Side-chain changes in an antibody Fv modeled against a bacterial copper chaperone

The starting design is an antibody Fv that sits mainly along one helix of a bacterial copper chaperone. The effects on binding described here come from computed structures, and neither structures nor outcomes have been measured. Numbering is sequential along each chain.

Target: MEQIKMRINGMHCGKCVSSVETVLKAMPGVEVEKVEQGEAVIRRDPQAAPDEVIRDALAARGFDLVRSGG

Starting design: VH: EVQLVESGGGLVQPKGSLKLSCAASGFTFSDSRMNWVRQAPGKGLEWVARITSKSSNYVTYYADSVKDRFTISRDDSQSMLYLQMNNLKTEDTAMYYCVRGIMSYWGQGTSVTVSS VL: DIQMTQSPASLSASVGETVTITCRASGNIYGKLAWFQQKQGKSPQLLVYNANLLADGVPSRFSGSGSGTQYSLKINSLQPEDFGSYYCQHFSPSSGTFGGGTKLEIK

Modelled complex:
Amino acid sequence: MEQIKMRINGMHCGKCVSSVETVLKAMPGVEVEKVEQGEAVIRRDPQAAPDEVIRDALAARGFDLVRSGG
Amino acid sequence: EVQLVESGGGLVQPKGSLKLSCAASGFTFSDSRMNWVRQAPGKGLEWVARITSKSSNYVTYYADSVKDRFTISRDDSQSMLYLQMNNLKTEDTAMYYCVRGIMSYWGQGTSVTVSS
Amino acid sequence: DIQMTQSPASLSASVGETVTITCRASGNIYGKLAWFQQKQGKSPQLLVYNANLLADGVPSRFSGSGSGTQYSLKINSLQPEDFGSYYCQHFSPSSGTFGGGTKLEIK
């Protein structure tokens, strides 16, 4: 598991934060450390949850993963 | 807004070839995995092929029904997805959809008819 | 390859009813299942992904459930706009097998 920080567009309110948190917590290989407006910090297994898989899961709920990195 | 616009469909004879295109906009194309899905007239949906993102090294996957006959490819500089279809059969007759990611965004489709 | 068996193939129901559509996988798919709605003459639209997550803009009367090999889509209090075809899909990194579909019609 490695820690990454993500910038996420579309996450502007408490309901949006909860929605992003719900998506991330449902993903195999992802542990959520912090979700705030515009930002999430997670630990992830890069084989189970590469950036493209996380991006697709967020995009299906209307959120855009702009930037990620550890 | 995400937009996916397919083109290149048409009438083709069995054993012929056809290349489909999909123009993408409204998202960073190189970061997304992309798919082709088809639907024969009056039938259900059939996944055809997938290509992964640039960061995942553009790995390709195919349904058994099209393996070795179809080739999925992409041009990230032009935000284009392609499907090269060779040795076409009448059972390849379908509407072909360009589809982003986990199938969250679909194009309008382009129609392919394989007939003598 | 994982095969998806969707049932029923056809379903008649009235507005206001609650219906359930099921999908069975030939092996464990670990919740990697999506549901789609297709209205006649239109492209499919994603309703549910990862078994139970609603896609953007999907009404809360839709819900997905299941694990292992058995999955369901439930539509509470049917509306006129809900009639059409429904498909399940197993999606994995290397494949994307659809079920055979369910046509939901007005009784």
């Amino acid at each position: 598991m490695e820690q990454i920080k993500m910038r996420i567009n579309g996450m502007h309110c408490g309901k949006c934060v909860s929605s992003v948190e719900t998506v991330l917590k449902a993903m195999p290989g992802v542990e959520v450390e912090k979700v705030e407006q515009g930002e999430a910090v997670i630990r992830r297994d890069p084989q189970a949850a590469p950036d493209e898989v996380i991006r697709d899961a967020l995009a299906a709920r209307g959120f855009d993963l702009v930037r990620s990195g550890g | 807004e995400v937009q996916l616009v397919e083109s290149g469909g048409g009438l083709v004879q069995p054993k012929g070839s056809l290349k489909l295109s999909c123009a993408a906009s409204g998202f960073t194309f190189s970061d997304s995995r992309m798919n082709w899905v088809r639907q024969a007239p009056g039938k259900g949906l059939e996944w055809v092929a997938r290509i992964t993102s640039k960061s995942s090294n553009y790995v390709t996957y195919y349904a058994d029904s099209v393996k070795d006959r179809f080739t999925i490819s992409r041009d990230d500089s032009q935000s284009m997805l392609y499907l090269q279809m060779n040795n076409l059969k009448t059972e390849d007759t379908a509407m072909y959809y360009c589809v982003r990611g986990i199938m969250s965004y679909w194009g309008q489709g382009t129609s392919v008819t394989v007939s003598s | 390859d994982i095969q998806m068996t969707q049932s029923p193939a056809s379903l008649s129901a009235s507005v206001g009813e609650t219906v359930t559509i099921t999908c069975r996988a030939s092996g464990n798919i670990y919740g990697k299942l999506a549901w789609f709605q297709q209205k006649q003459g239109k492209s499919p639209q994603l309703l549910v992904y990862n078994a139970n997550l609603l896609a953007d803009g999907v009404p809360s009367r839709f819900s997905g459930s299941g694990s292992g090999t058995q999955y369901s889509l439930k539509i509470n209090s049917l509306q006129p706009e809900d009639f059409g075809s429904y498909y399940c899909q197993h999606f994995s990194p290397s494949s994307g097998t659809f079920g055979g579909g369910t046509k939901l019609e007005i009784k």

At one end of the helix, heavy-chain S53 and S56 hydrogen-bond to target E52, while heavy-chain D31 and R33 form salt bridges with target R55 and D56, respectively. Farther along, CDR-H3 and light-chain Y49 surround target A60, and CDR-L2 meets target R61, G62 and A26. Each trial is compared with the reference, the best design up to that point.

Trial 1 makes light-chain N52K+D56L in CDR-L2. N52 has no persistent target contact, while light-chain D56 shares a backbone hydrogen bond with target A60 and rests against R61 and G62. The variant outperforms the start in silico and becomes the reference. The leucine keeps the hydrogen bond and the R61 contact but leaves G62, and the lysine makes no lasting contact. Leucine may suit the hydrocarbon stretch of the arginine, though this pair cannot assign credit.

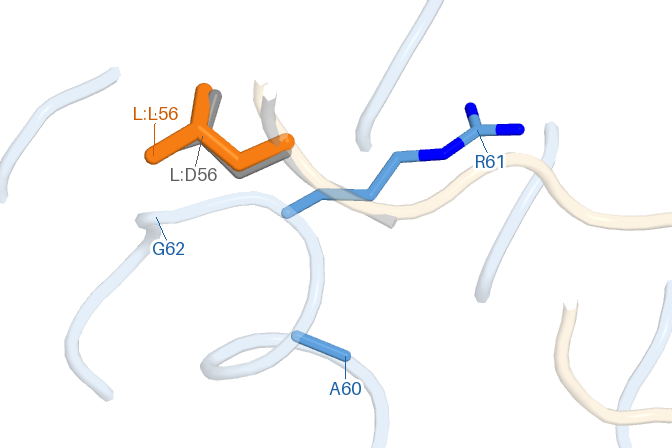
Light-chain D56L near target A60, R61 and G62, with the old side chain gray, the new one orange and target residues blue. Throughout, dashed lines are the polar contacts of just the one model drawn; a bond that most other predictions lack is treated as absent in the text.

Trial 2 combines heavy-chain G101N with light-chain L56M. The CDR-H3 glycine grazes target D56, and the leucine contacts target A60 and R61. Predicted binding is much weaker. The model cannot place the Fv reliably, and either crowding at the glycine site or the more flexible methionine could be responsible.

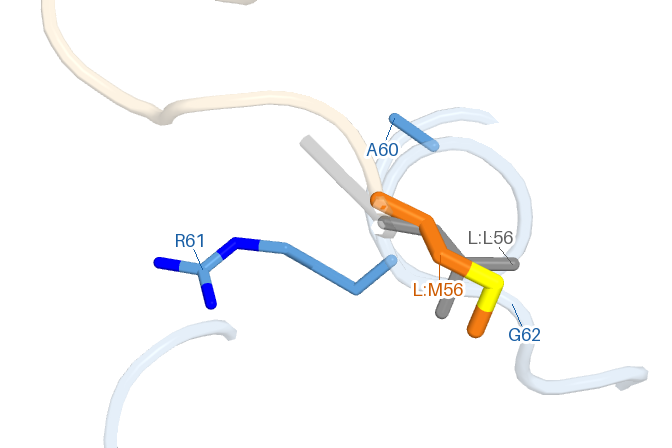
Light-chain L56M beside target A60, R61 and G62.

Trial 3 makes heavy-chain G101Y alone, at the same glycine skirting target D56. The variant is far less likely to bind, by the model, and has no dependable arrangement. The loop probably needs glycine's small size or backbone freedom, which would also fit the asparagine result.

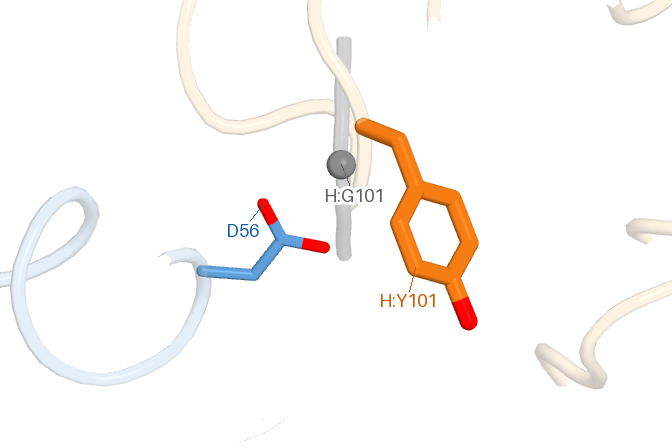
Heavy-chain G101Y near target D56.

Trial 4 makes heavy-chain T52E+S56V in CDR-H2, where the threonine brushes target E52 and the serine hydrogen-bonds to it. The pair is predicted to destabilize the complex greatly, leaving its geometry uncertain. Glutamate brings like charge near the target carboxylate and valine removes a hydrogen-bond donor, so either could contribute.

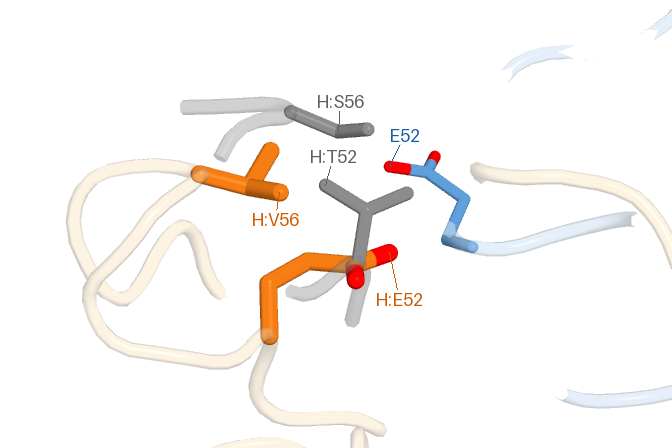
Heavy-chain T52E+S56V around target E52.

Trial 5 makes heavy-chain S53T+S56G. Both serines hydrogen-bond to target E52, and S53 also binds it through the backbone and lies against it. This variant underperforms badly in silico, with no trustworthy placement. Glycine removes one hydroxyl and threonine's methyl may misalign the other, plausibly loosening the hold on the glutamate.

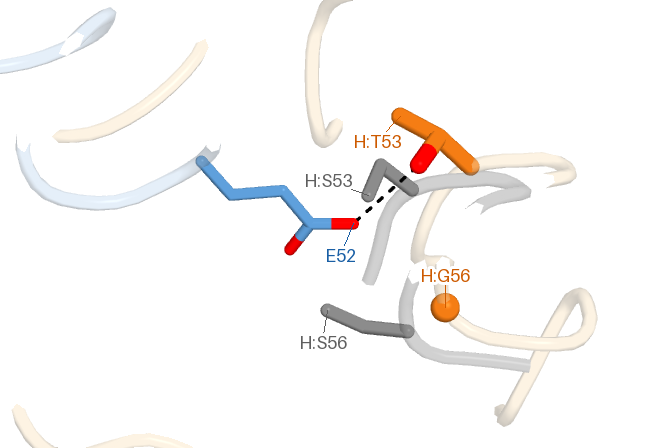
Heavy-chain S53T+S56G around target E52.

Trial 6 makes light-chain L56D, returning aspartate in place of the leucine that contacts target A60 and R61. Predicted binding is much weaker. The aspartate keeps the backbone hydrogen bond and touches R61 and G62, but light-chain Y49 loses its contact with R61. Because light-chain K52 remains, this isolates leucine's advantage, which may lie in better nonpolar packing around the arginine.

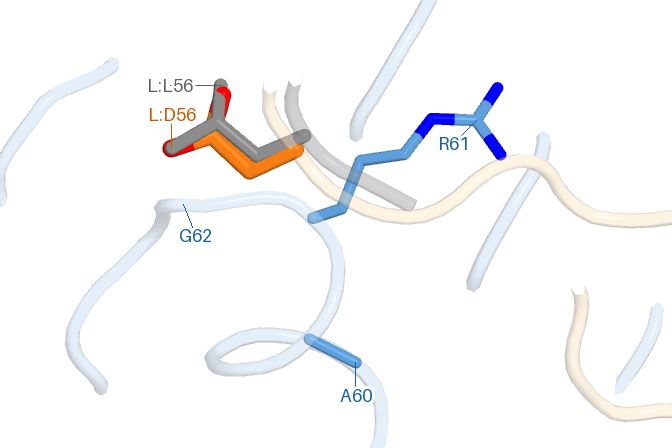
Light-chain L56D beside target A60, R61 and G62.

Trial 7 makes light-chain L56T, replacing the same leucine next to target A60 and R61. By the model, binding becomes far less likely, and no clear binding mode emerges. Threonine, like aspartate, is shorter and more polar than leucine, consistent with a need for nonpolar bulk here.

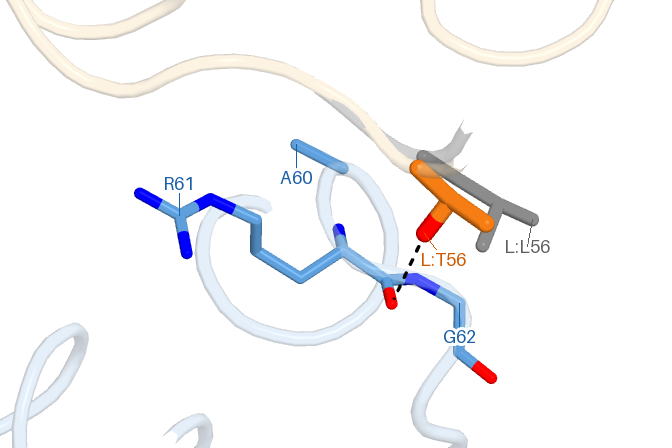
Light-chain L56T beside target A60, R61 and G62.

Trial 8 joins heavy-chain S104T with light-chain L54P. The serine sits against target A60, and the leucine's backbone hydrogen-bonds to target R61. A large destabilization is predicted, and the docking is unresolved. Proline may distort CDR-L2, or threonine may crowd the alanine.

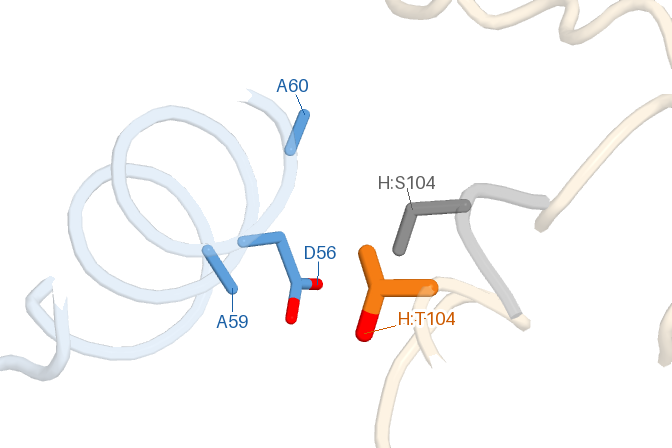
Heavy-chain S104T near target D56, A59 and A60.

Trial 9 pairs heavy-chain Y105N with light-chain L53K. The tyrosine hydrogen-bonds to the backbone of target A59, and the leucine touches target A26. The variant strongly underperforms in silico and lacks a reliable placement. Asparagine lacks tyrosine's reach, and lysine brings charge to a nonpolar contact, but their effects cannot be separated.

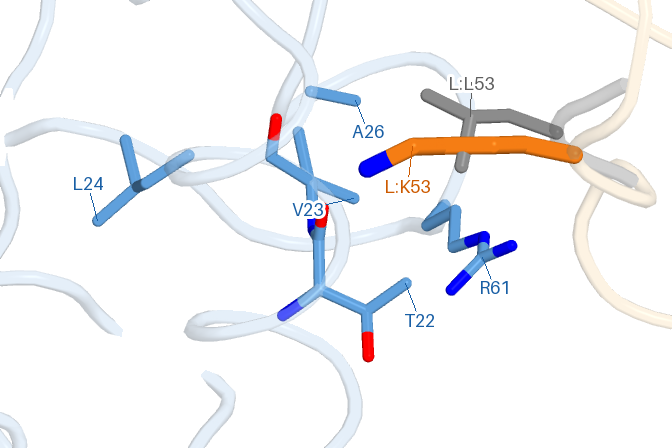
Light-chain L53K, overlaid on the earlier design's pose, with target T22, V23, L24, A26 and R61.

Trial 10 makes heavy-chain T52S with light-chain Y30D. The threonine only skims target E52, and the CDR-L1 tyrosine has no regular target contact. Predicted binding is stronger, and both changes enter the reference. The serine still just brushes E52 and the aspartate makes no sustained contact, so the contacts do not explain the gain.

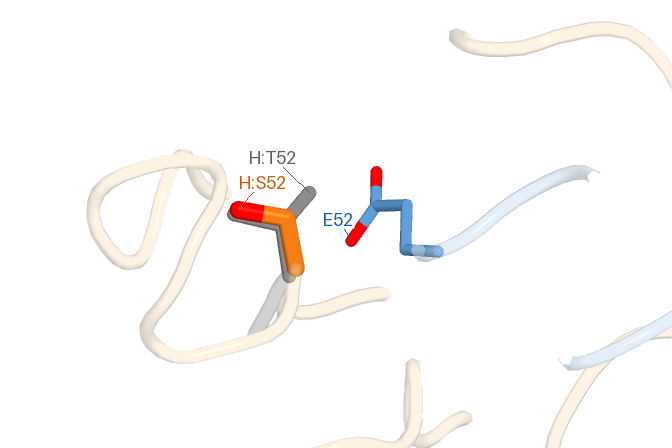
Heavy-chain T52S near target E52.

Trial 11 combines heavy-chain S53K with light-chain L54V. The serine grips target E52, and the leucine's backbone bonds to target R61. The variant is much less likely to bind, by the model, which finds no convincing fit. Despite its complementary charge, lysine may be too long for the serine's niche, although valine could also disturb CDR-L2.

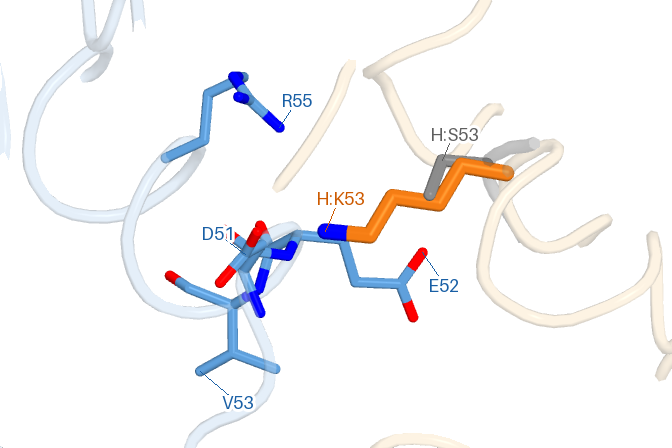
Heavy-chain S53K, overlaid on the earlier design's pose, with target D51, E52, V53 and R55.

Trial 12 makes heavy-chain S53L with light-chain Y49W. The serine engages target E52, while the framework tyrosine hydrogen-bonds to the backbone of target A57 and lies across A57, A60 and R61. The changes are predicted to destabilize the complex severely, and its structure is uncertain. Each trades a bonded hydroxyl for extra bulk, so both are plausible causes.

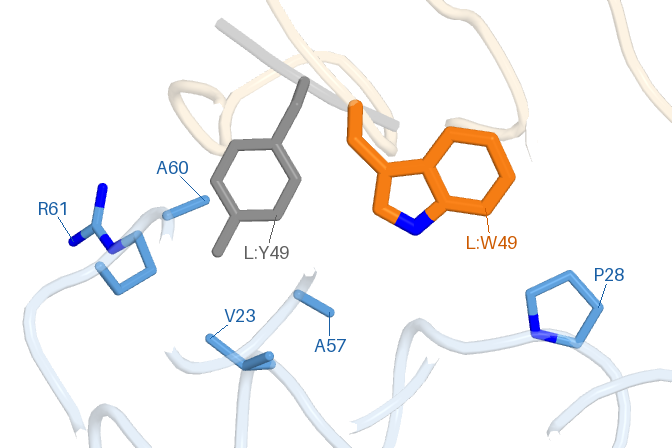
Light-chain Y49W among target V23, P28, A57, A60 and R61.

Trial 13 pairs heavy-chain R100Y with light-chain Y49L. The CDR-H3 arginine lightly touches target A59, and the tyrosine spans target A57, A60 and R61. Predicted binding is far weaker. The Fv shifts, with heavy-chain Y100 against target R55 and A59. Light-chain L49 still touches A57 and A60 but loses the hydrogen bond and R61. Elsewhere, gains such as light-chain L46 on target A60 accompany losses such as heavy-chain S104 on A60 and light-chain L53 on A26. The original tyrosine may help fix the orientation, though neither change is isolated.

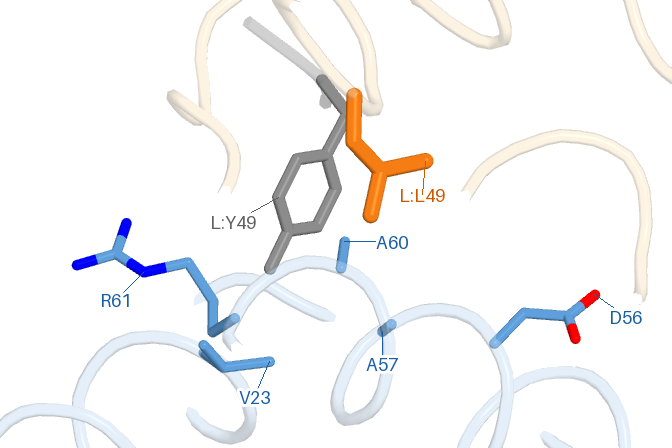
Light-chain Y49L among target V23, D56, A57, A60 and R61.

Trial 14 makes heavy-chain Y105P with light-chain L53D. The tyrosine bonds to the backbone of target A59, and the leucine now contacts both target V23 and A26. In silico the variant underperforms by a wide margin, without a well-defined complex. Proline may bend CDR-H3, and aspartate, like lysine earlier, puts charge against a nonpolar patch.

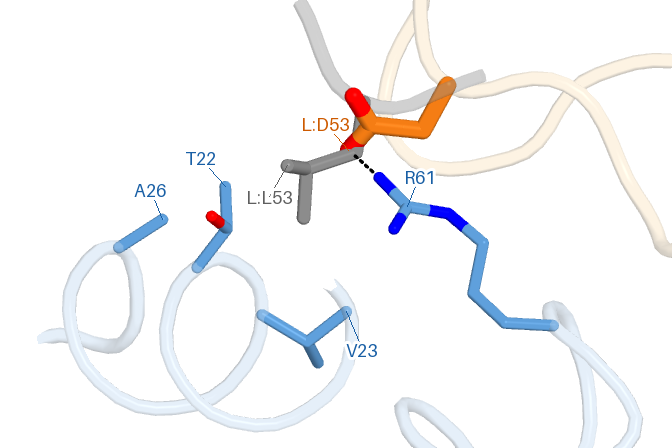
Light-chain L53D near target T22, V23, A26 and R61.

Trial 15 makes heavy-chain S32Y in CDR-H1, where the serine has no consistent target contact. The change is predicted to stabilize the complex and is kept. The new ring lies against target R55, heavy-chain I102 gains a backbone hydrogen bond to target D56, and heavy-chain Y105 loses its bond to target A59. Aromatic rings pair well with arginine, which probably contributes to the gain.

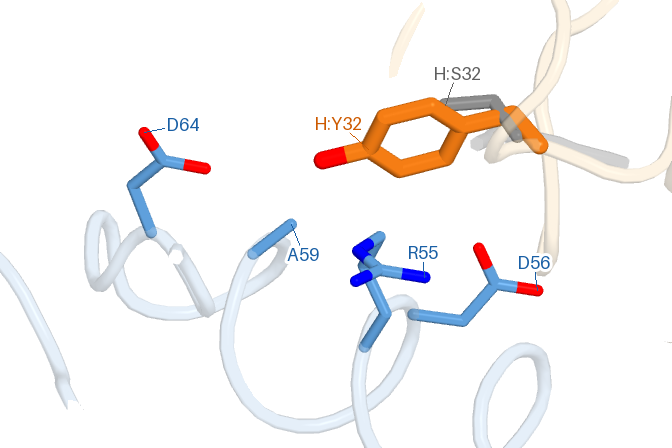
Heavy-chain S32Y near target R55, D56, A59 and D64.

This last variant is the best overall, carrying heavy-chain S32Y+T52S and light-chain Y30D+N52K+D56L. Its interface is modeled with confidence, and its predicted binding is far stronger than that of the start.

Final design: VH: EVQLVESGGGLVQPKGSLKLSCAASGFTFSDYRMNWVRQAPGKGLEWVARISSKSSNYVTYYADSVKDRFTISRDDSQSMLYLQMNNLKTEDTAMYYCVRGIMSYWGQGTSVTVSS VL: DIQMTQSPASLSASVGETVTITCRASGNIDGKLAWFQQKQGKSPQLLVYNAKLLALGVPSRFSGSGSGTQYSLKINSLQPEDFGSYYCQHFSPSSGTFGGGTKLEIK

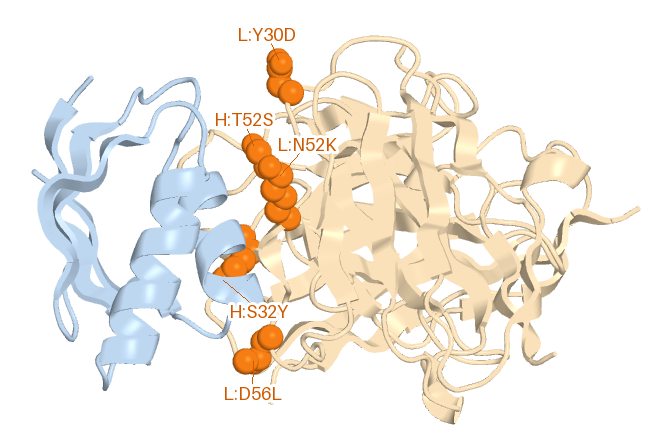
The final complex, with the target pale blue, the binder pale orange and side chains that differ from the start as orange spheres.

The predictions favor a binder that holds both ends of the target helix. On the heavy chain, that means small hydroxyl side chains at 53 and 56 for target E52, R33 opposite target D56, an aromatic ring at 32 against target R55, glycine at 101, and I102 and S104 against target A60. On the light chain, it means Y49 across target A57, A60 and R61, leucine at 53 over target V23 and A26, and leucine at 56 beside target R61, with backbone hydrogen bonds from positions 54 and 56.

The clearest things to avoid are a large side chain at heavy-chain 101 and a short polar one at light-chain 56. On the less certain evidence of paired changes, the predictions also disfavor bulk or negative charge near target E52, charge at light-chain 53, replacing light-chain Y49, and proline in the contacting loops.